Client: The target is an HPt domain-containing protein, with this sequence: MDDEDEFSKNLVHNYFEQAQSAFDDMDAAMSSSDLAALSRLGHFLKGSSAQLGVLKVKASCEKLQYYGQGKDAQGQHSHISNEEAEKQIRILLVQMRREYDEAESYLRDFYREESPLSQE

The starting minibinder has this sequence: SLKKEIKKLYREVKKEYPSRRRNAKKGGSPSESEMLSIVMGIMQNAENYIENMDNLSDDELKAMLFRLRLALKMLRQ

Structure prediction before any mutation:
């Protein structure tokens, strides 16, 4: 009973930790204008988000991966400048954080309903 | 076996998702919209592996199983 709920809860909490770490690293990469790091971080969080079905964050991460490679939002070779890529990434990170916060809020509420102490 | 249980759960999620999605269109909340998105994403991820599970480790299979159990629990809530 508790072991199965605890394992799935741990999968979700590992995702929260990975996402927070990825967002911190994205902020650092933006400060150093490291587009290659932003692309790699987008690829990493895209995979983590896909596994838990956090589809809005997954889609935003895919765009981040493309912008970090100098591509457009659809992954086409568009020769966008580094300055334009950084502008688009800055906008995207705001959206991505909001999408993530919505998913985190739902998942935390879901697990609070499964705990006797959470039935306040 | 673990793989048999994963396939069983995947089929149950695929069976129950369309009905729950139709009910949400009739008056679903933002919270229900987020739940349906998560369930759909779990289904899509599982679909990538359902025919090729021999290459997954036991830990990966266990994680897949519990994600599918989570999706079913959300649908039946």
């Amino acid at each position: 009973m508790d072991d199965e709920d605890e394992f799935s809860k741990n999968l979700v909490h590992n995702y929260f930790e990975q996402a927070q770490s990825a967002f911190d690293d994205m902020d650092a990469a933006m400060s150093s204008s490291d587009l290659a790091a932003l692309s790699r971080l987008g690829h990493f969080l895209k995979g983590s988000s896909a596994q838990l079905g956090v589809l809005k964050v997954k889609a935003s991460c895919e765009k981040l991966q493309y912008y970090g490679q100098g591509k457009d939002a659809q992954g086409q070779h568009s020769h966008i400048s580094n300055e334009e890529a950084e502008k688009q990434i800055r906008i995207l990170l705001v959206q991505m954080r909001r999408e993530y916060d919505e998913a985190e809020s739902y998942l935390r509420d879901f697990y609070r309903e499964e705990s006797p102490l959470s039935q306040e | 076996s673990l793989k048999k249980e994963i396939k069983k759960l995947y089929r149950e999620v695929k069976k129950e998702y369309p009905s729950r999605r139709r009910n949400a269109k009739k008056g679903g909340s933002p919270s229900e919209s987020e739940m349906l998105s998560i369930v759909m994403g779990i289904m899509q991820n599982a679909e990538n592996y359902i025919e090729n599970m021999d290459n997954l480790s036991d830990d990966e299979l266990k994680a897949m199983l519990f994600r599918l159990r989570l999706a079913l629990k959300m649908l039946r809530q």

Consultant: The structures and binding outcomes here are all computed predictions, and none has been measured.

Client: Is predicted binding worse or better with the binder's methionine 35 mutated to tryptophan?

Consultant: Worse, so the starting design remains our template, the best so far. Both side chains rest against the target's Tyr106, but binder Gln77 loses its contact with target Phe110. The bulkier ring may shift how the binder sits.

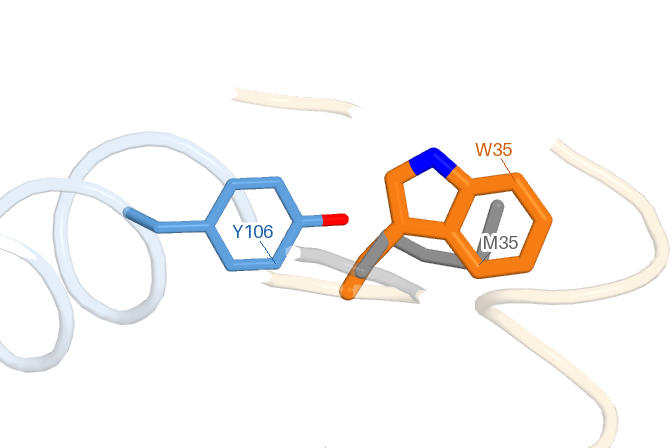
Methionine 35 to tryptophan beside target Tyr106, with the old side chain gray, the new one orange and the target blue. Only one of the repeated predictions is pictured each time, with dashes for its possible hydrogen bonds; the discussion ignores those that don't recur across predictions.

Client: After glycine 41 to phenylalanine and leucine 70 to methionine, does the binder bind more or less avidly?

Consultant: Far less avidly, the prediction suggests. Gly41 grazes the target's Ala50, Gly53 and Leu55, while Leu70 lies against its Phe110. This candidate cannot be placed reliably. There may be no room for a ring at 41, but either mutation could be responsible.

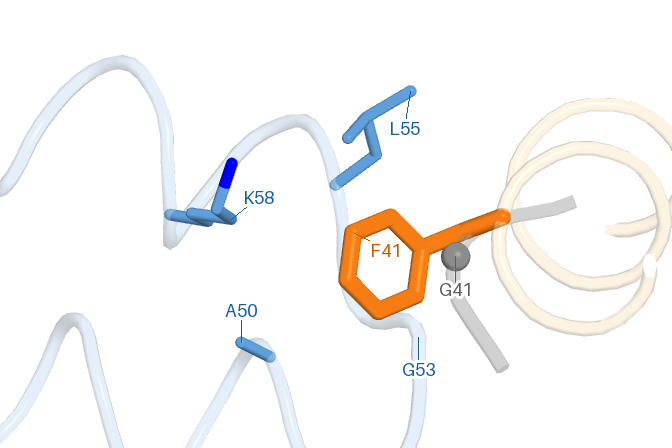
Glycine 41 to phenylalanine, with target Ala50, Gly53, Leu55 and Lys58.

Client: Does lysine 62 to glutamate favour binding or disfavour it?

Consultant: Neither, in the prediction, so the template stands. Both residues touch the target's Phe7, which suggests that charge matters little to this contact.

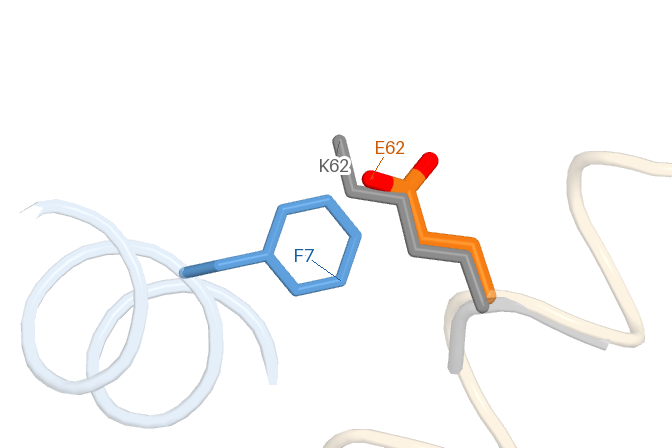
Lysine 62 to glutamate beside target Phe7.

Client: Is binding worse or better with asparagine 45 to lysine?

Consultant: Far worse, as modelled. Asn45 nestles against the target's Ala50 and Gln51, and with lysine no dependable bound arrangement emerges. A long, charged chain may fit poorly where a short, neutral amide sits.

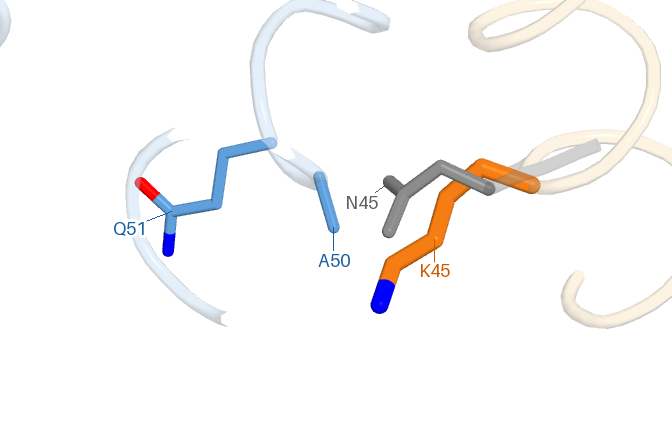
Asparagine 45 to lysine, with target Ala50 and Gln51.

Client: After lysine 73 to arginine, is binding more or less avid?

Consultant: Apparently neither; predicted binding looks unchanged, and lysine stays. Arginine keeps the salt bridge to target Asp5 and the contact with Phe110, but drops the bridge to Glu114. A new hydrogen bond from binder Gln77 to target Tyr106 may compensate.

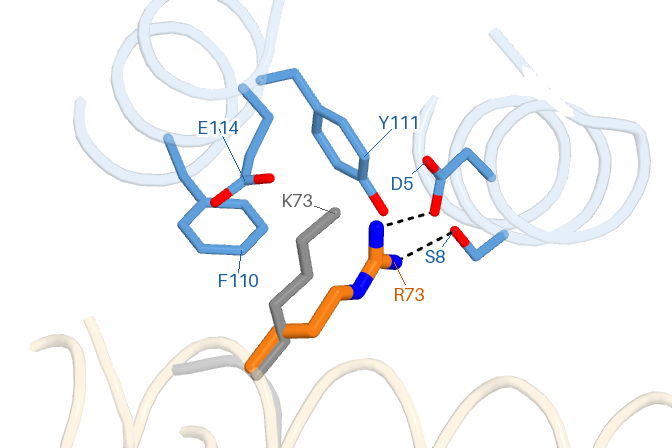
Lysine 73 to arginine, with target Asp5, Phe110 and Glu114.

Client: Does methionine 35 to arginine favour binding or disfavour it?

Consultant: It strongly disfavours predicted binding. Methionine offers target Tyr106 a flexible, nonpolar partner, whereas the arginine candidate has no trustworthy placement. Since tryptophan also does worse, both size and polarity probably matter here.

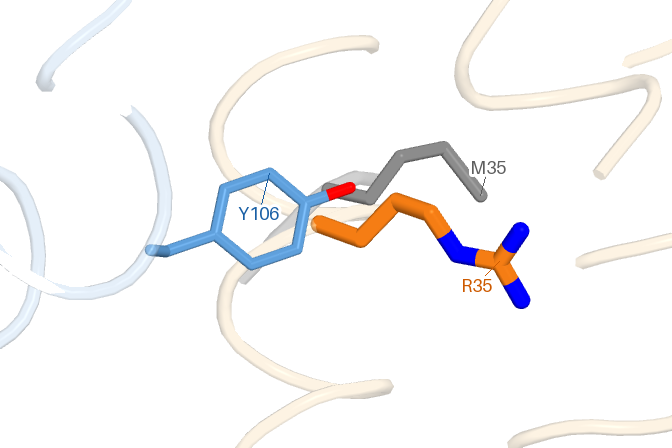
Methionine 35 to arginine beside target Tyr106.

Client: Is binding worse or better with methionine 74 to leucine?

Consultant: Better, by prediction, and this becomes the template. Leucine keeps methionine's contacts with target Tyr106 and Phe110. Elsewhere, binder Ser31 now touches Tyr106, binder Gln77 hydrogen-bonds to it, and the backbone of binder Phe66 hydrogen-bonds to target Ser8. The shorter, branched side chain may let the helices settle more snugly.

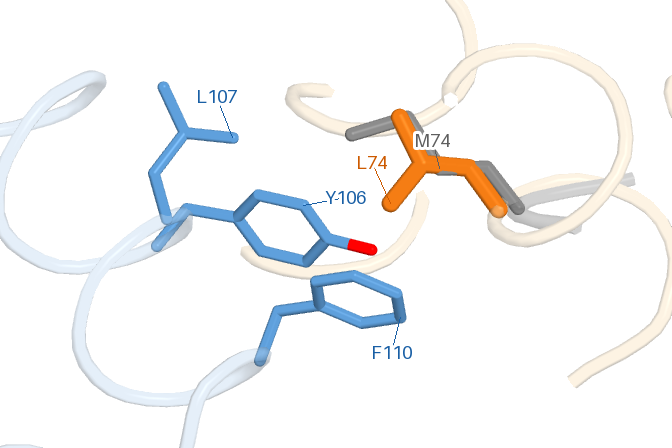
Methionine 74 to leucine, with target Tyr106, Leu107 and Phe110.

Client: After glutamate 34 to arginine and asparagine 45 to histidine, does it bind more or less avidly?

Consultant: Much less avidly, as computed. Arg34 forms a salt bridge with target Glu102, replacing a pairing of like charges, but leaves the target's Ala103 and approaches its positive Lys56. His45 still touches target Ala50 and Gln51. The binder's newly gained Ser31 contact and Phe66 hydrogen bond disappear, and neither mutation can be blamed alone.

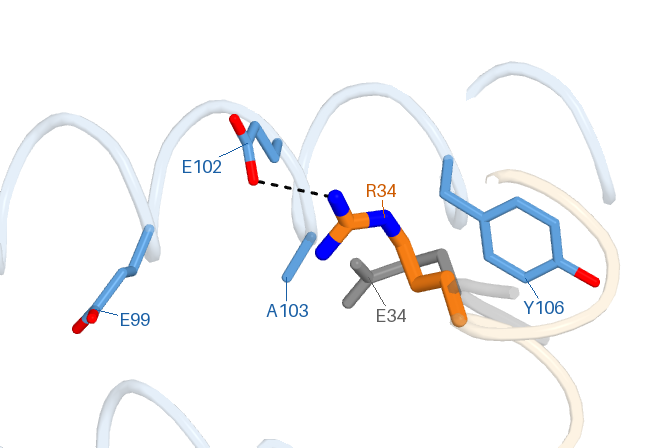
Glutamate 34 to arginine, with target Glu99, Glu102, Ala103 and Tyr106.

Client: Do serine 37 to glutamate and glutamine 44 to glutamate favour binding or disfavour it?

Consultant: They favour it in the prediction, and both enter the template. Ser37 only brushes target Gly53 and Leu55, while Glu37 reaches the target's Lys56. Position 44 skims Leu55 either way. Negative charge near that lysine plausibly helps, though the two contributions cannot be separated.

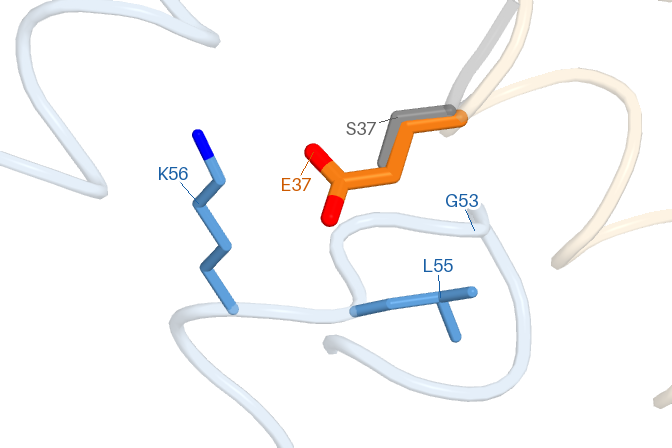
Serine 37 to glutamate, with target Gly53, Leu55 and Lys56.

Client: Is binding worse or better with asparagine 45 to glutamate?

Consultant: It is predicted to be far worse. Asn45 sits against target Gln51, but glutamate scarcely reaches that residue or Ala50. Binder Phe66 gains contact with target Leu11 and loses its hydrogen bond to Ser8. Neither charge seems to suit position 45.

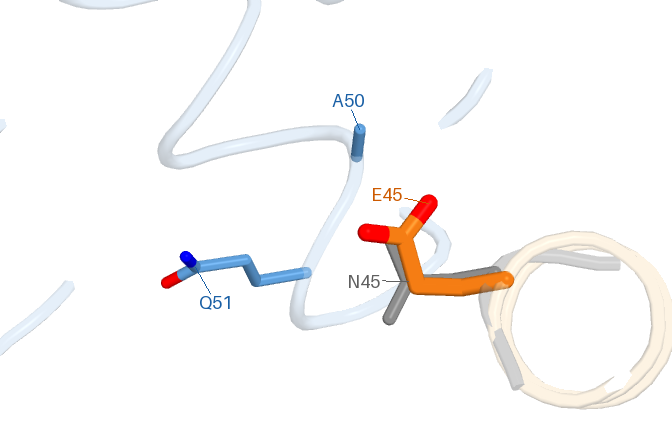
Asparagine 45 to glutamate, with target Ala50 and Gln51.

Client: After glutamate 34 to aspartate, is binding more or less avid?

Consultant: Far less avid, as modelled. Aspartate keeps target Tyr106 but loses Ala103 and presses against the negative Glu102, and binder Phe66 loses its hydrogen bond. The shorter chain probably retains the repulsion while offering less nonpolar surface.

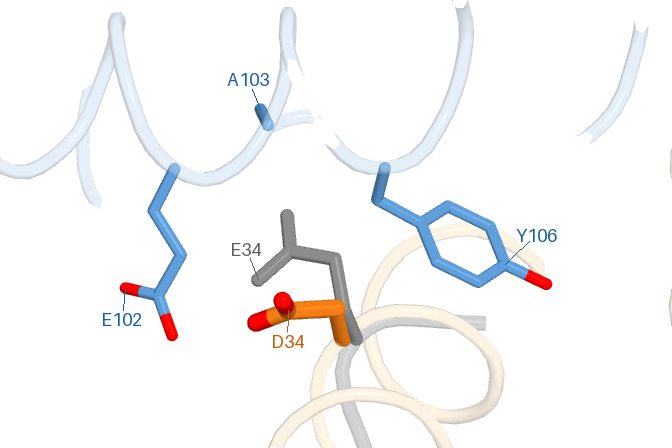
Glutamate 34 to aspartate, with target Glu102, Ala103 and Tyr106.

Client: Does serine 31 to proline, together with asparagine 45 to glutamate, favour binding or disfavour it?

Consultant: The pair disfavours predicted binding. Proline touches target Tyr106 as serine does, and Glu45 here contacts target Ala50 as well as Gln51. The setback is smaller than with Glu45 alone, perhaps because of that closer fit.

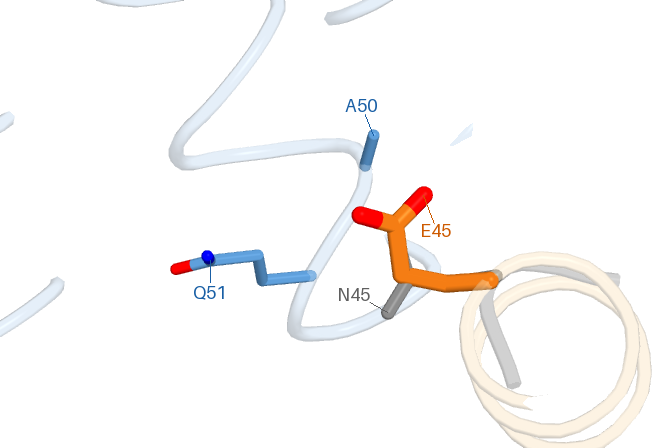
Asparagine 45 to glutamate in this candidate, beside target Ala50 and Gln51.

Client: Is binding worse or better with serine 31 to proline and lysine 73 to arginine?

Consultant: Far worse, by prediction. Pro31 keeps the contact with target Tyr106, while Arg73 keeps the salt bridge to target Asp5 and adds contact with Phe110. These contacts do not explain the drop.

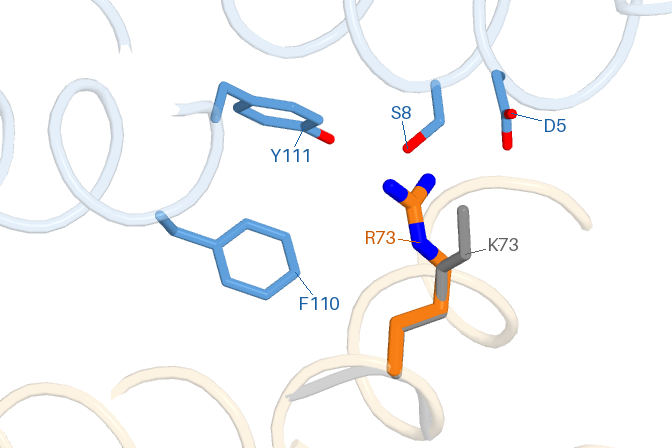
Lysine 73 to arginine, with target Asp5, Ser8, Phe110 and Tyr111.

Client: After glutamate 34 to isoleucine and alanine 63 to glutamate, does it bind more or less avidly?

Consultant: More avidly, the prediction suggests, so the template takes both. Ile34 gives up target Ala103 but lies against Glu102 and Tyr106, with no charge to repel Glu102. Glu63 leans on target Phe7 and Leu11, which alanine hardly reaches. Either change, or both, could be helping.

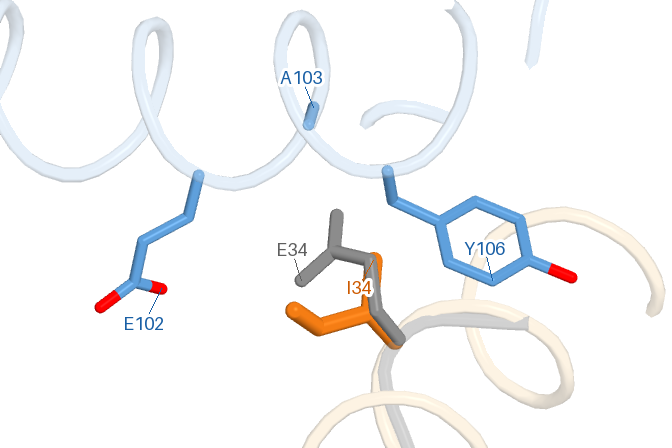
Glutamate 34 to isoleucine, with target Glu102, Ala103 and Tyr106.

Client: Does serine 31 to proline by itself favour binding or disfavour it?

Consultant: Neither, it seems from the prediction, so serine stays. Proline again touches target Tyr106. Binder Ile38 slips off that ring and binder Phe66 no longer nestles against target Ser8, at no apparent net cost.

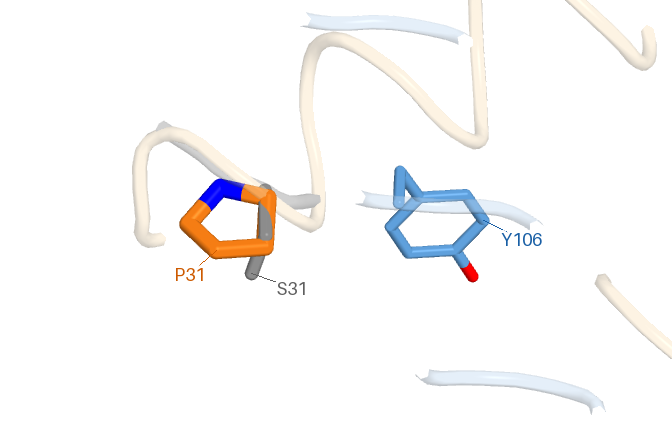
Serine 31 to proline beside target Tyr106.

Client: Is binding worse or better with glutamate 63 back to alanine?

Consultant: Worse, as computed. Alanine keeps target Leu11 but loses Phe7, and the hydrogen bond from binder Phe66 to target Ser8 goes too. This isolates a contribution from Glu63, probably through its longer carbon chain covering nonpolar surface. Whether Ile34 helps by itself remains open.

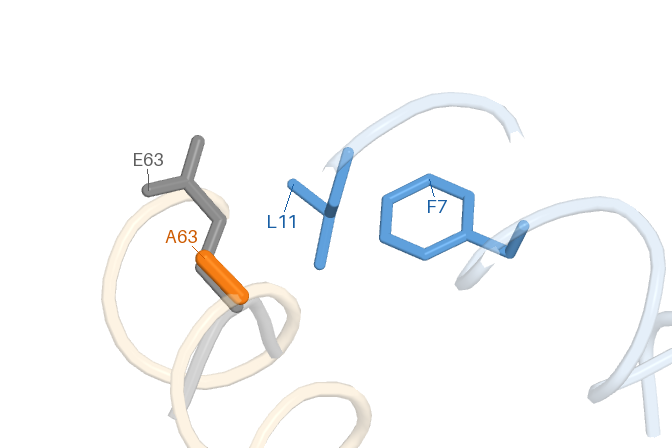
Glutamate 63 to alanine, with target Phe7 and Leu11.

Client: After phenylalanine 66 to alanine, is binding more or less avid?

Consultant: More avid, as modelled, and this becomes the template. Alanine keeps the contacts with target Phe7 and Ser8, including the backbone hydrogen bond, but loses Glu4. Binder Lys62 also leaves Phe7. Lost contacts do not explain a gain, though the large ring may crowd this target helix.

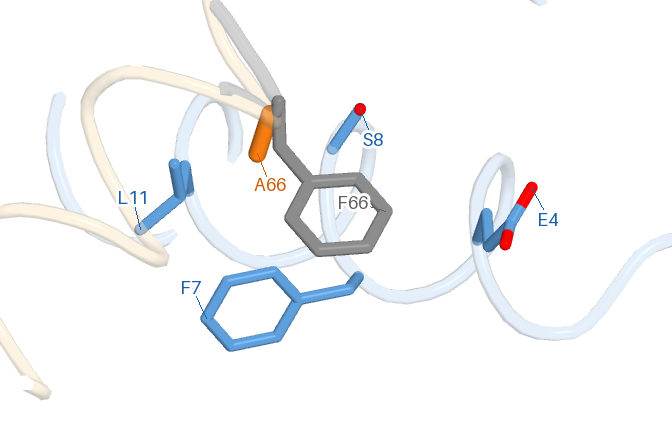
Phenylalanine 66 to alanine, with target Glu4, Phe7, Ser8 and Leu11.

Client: Which candidate is best overall?

Consultant: That one, with predicted binding far better than at the start. It carries Ile34, Glu37, Glu44, Glu63, Ala66 and Leu74, and its sequence is: SLKKEIKKLYREVKKEYPSRRRNAKKGGSPSESIMLEIVMGIMENAENYIENMDNLSDDELKEMLARLRLALKLLRQ

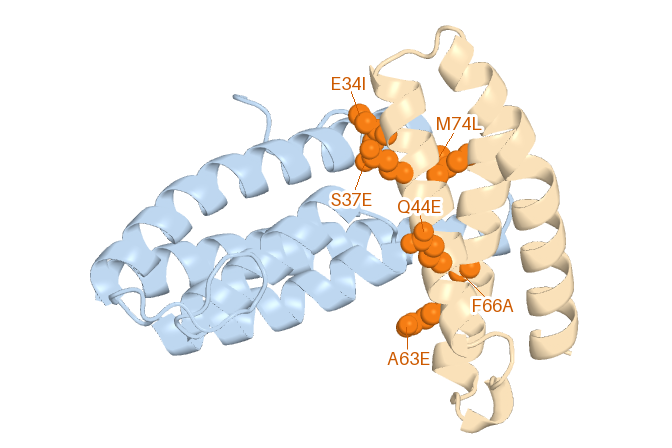
The whole final complex, with the target pale blue, the binder pale orange and the side chains that differ from the start as orange spheres.

Client: What does this target want from a binder?

Consultant: The predictions favour moderately sized nonpolar side chains around the target's Tyr106, Leu107 and Phe110, supplied by binder Ile34, Met35, Ile38, Leu70 and Leu74. Leucine is preferred to methionine at 74, and binder Gln77 adds a hydrogen bond to Tyr106.

At the target's Gln51 and Leu52, they favour the small, neutral Asn45 over every replacement tried. Binder Ile42 and Arg67 also cover this patch, the arginine hydrogen-bonding to the backbone of Gln51, though neither position is varied.

Along the target's first helix, they favour glutamate's reach at 63, against Phe7 and Leu11, and a small alanine at 66, whose backbone bonds to Ser8. The binder's positive Arg69 and Lys73 pair with target Glu4 and Asp5. Glutamates at 37 and 44, near target Lys56 and Leu55, are favoured as a pair.

The predictions argue against tryptophan or arginine at 35, either charge at 45 and aspartate at 34. They also disfavour Phe41 with Met70, Arg34 with His45, and Pro31 with Arg73, even though each of those last two mutations looks neutral alone on another template.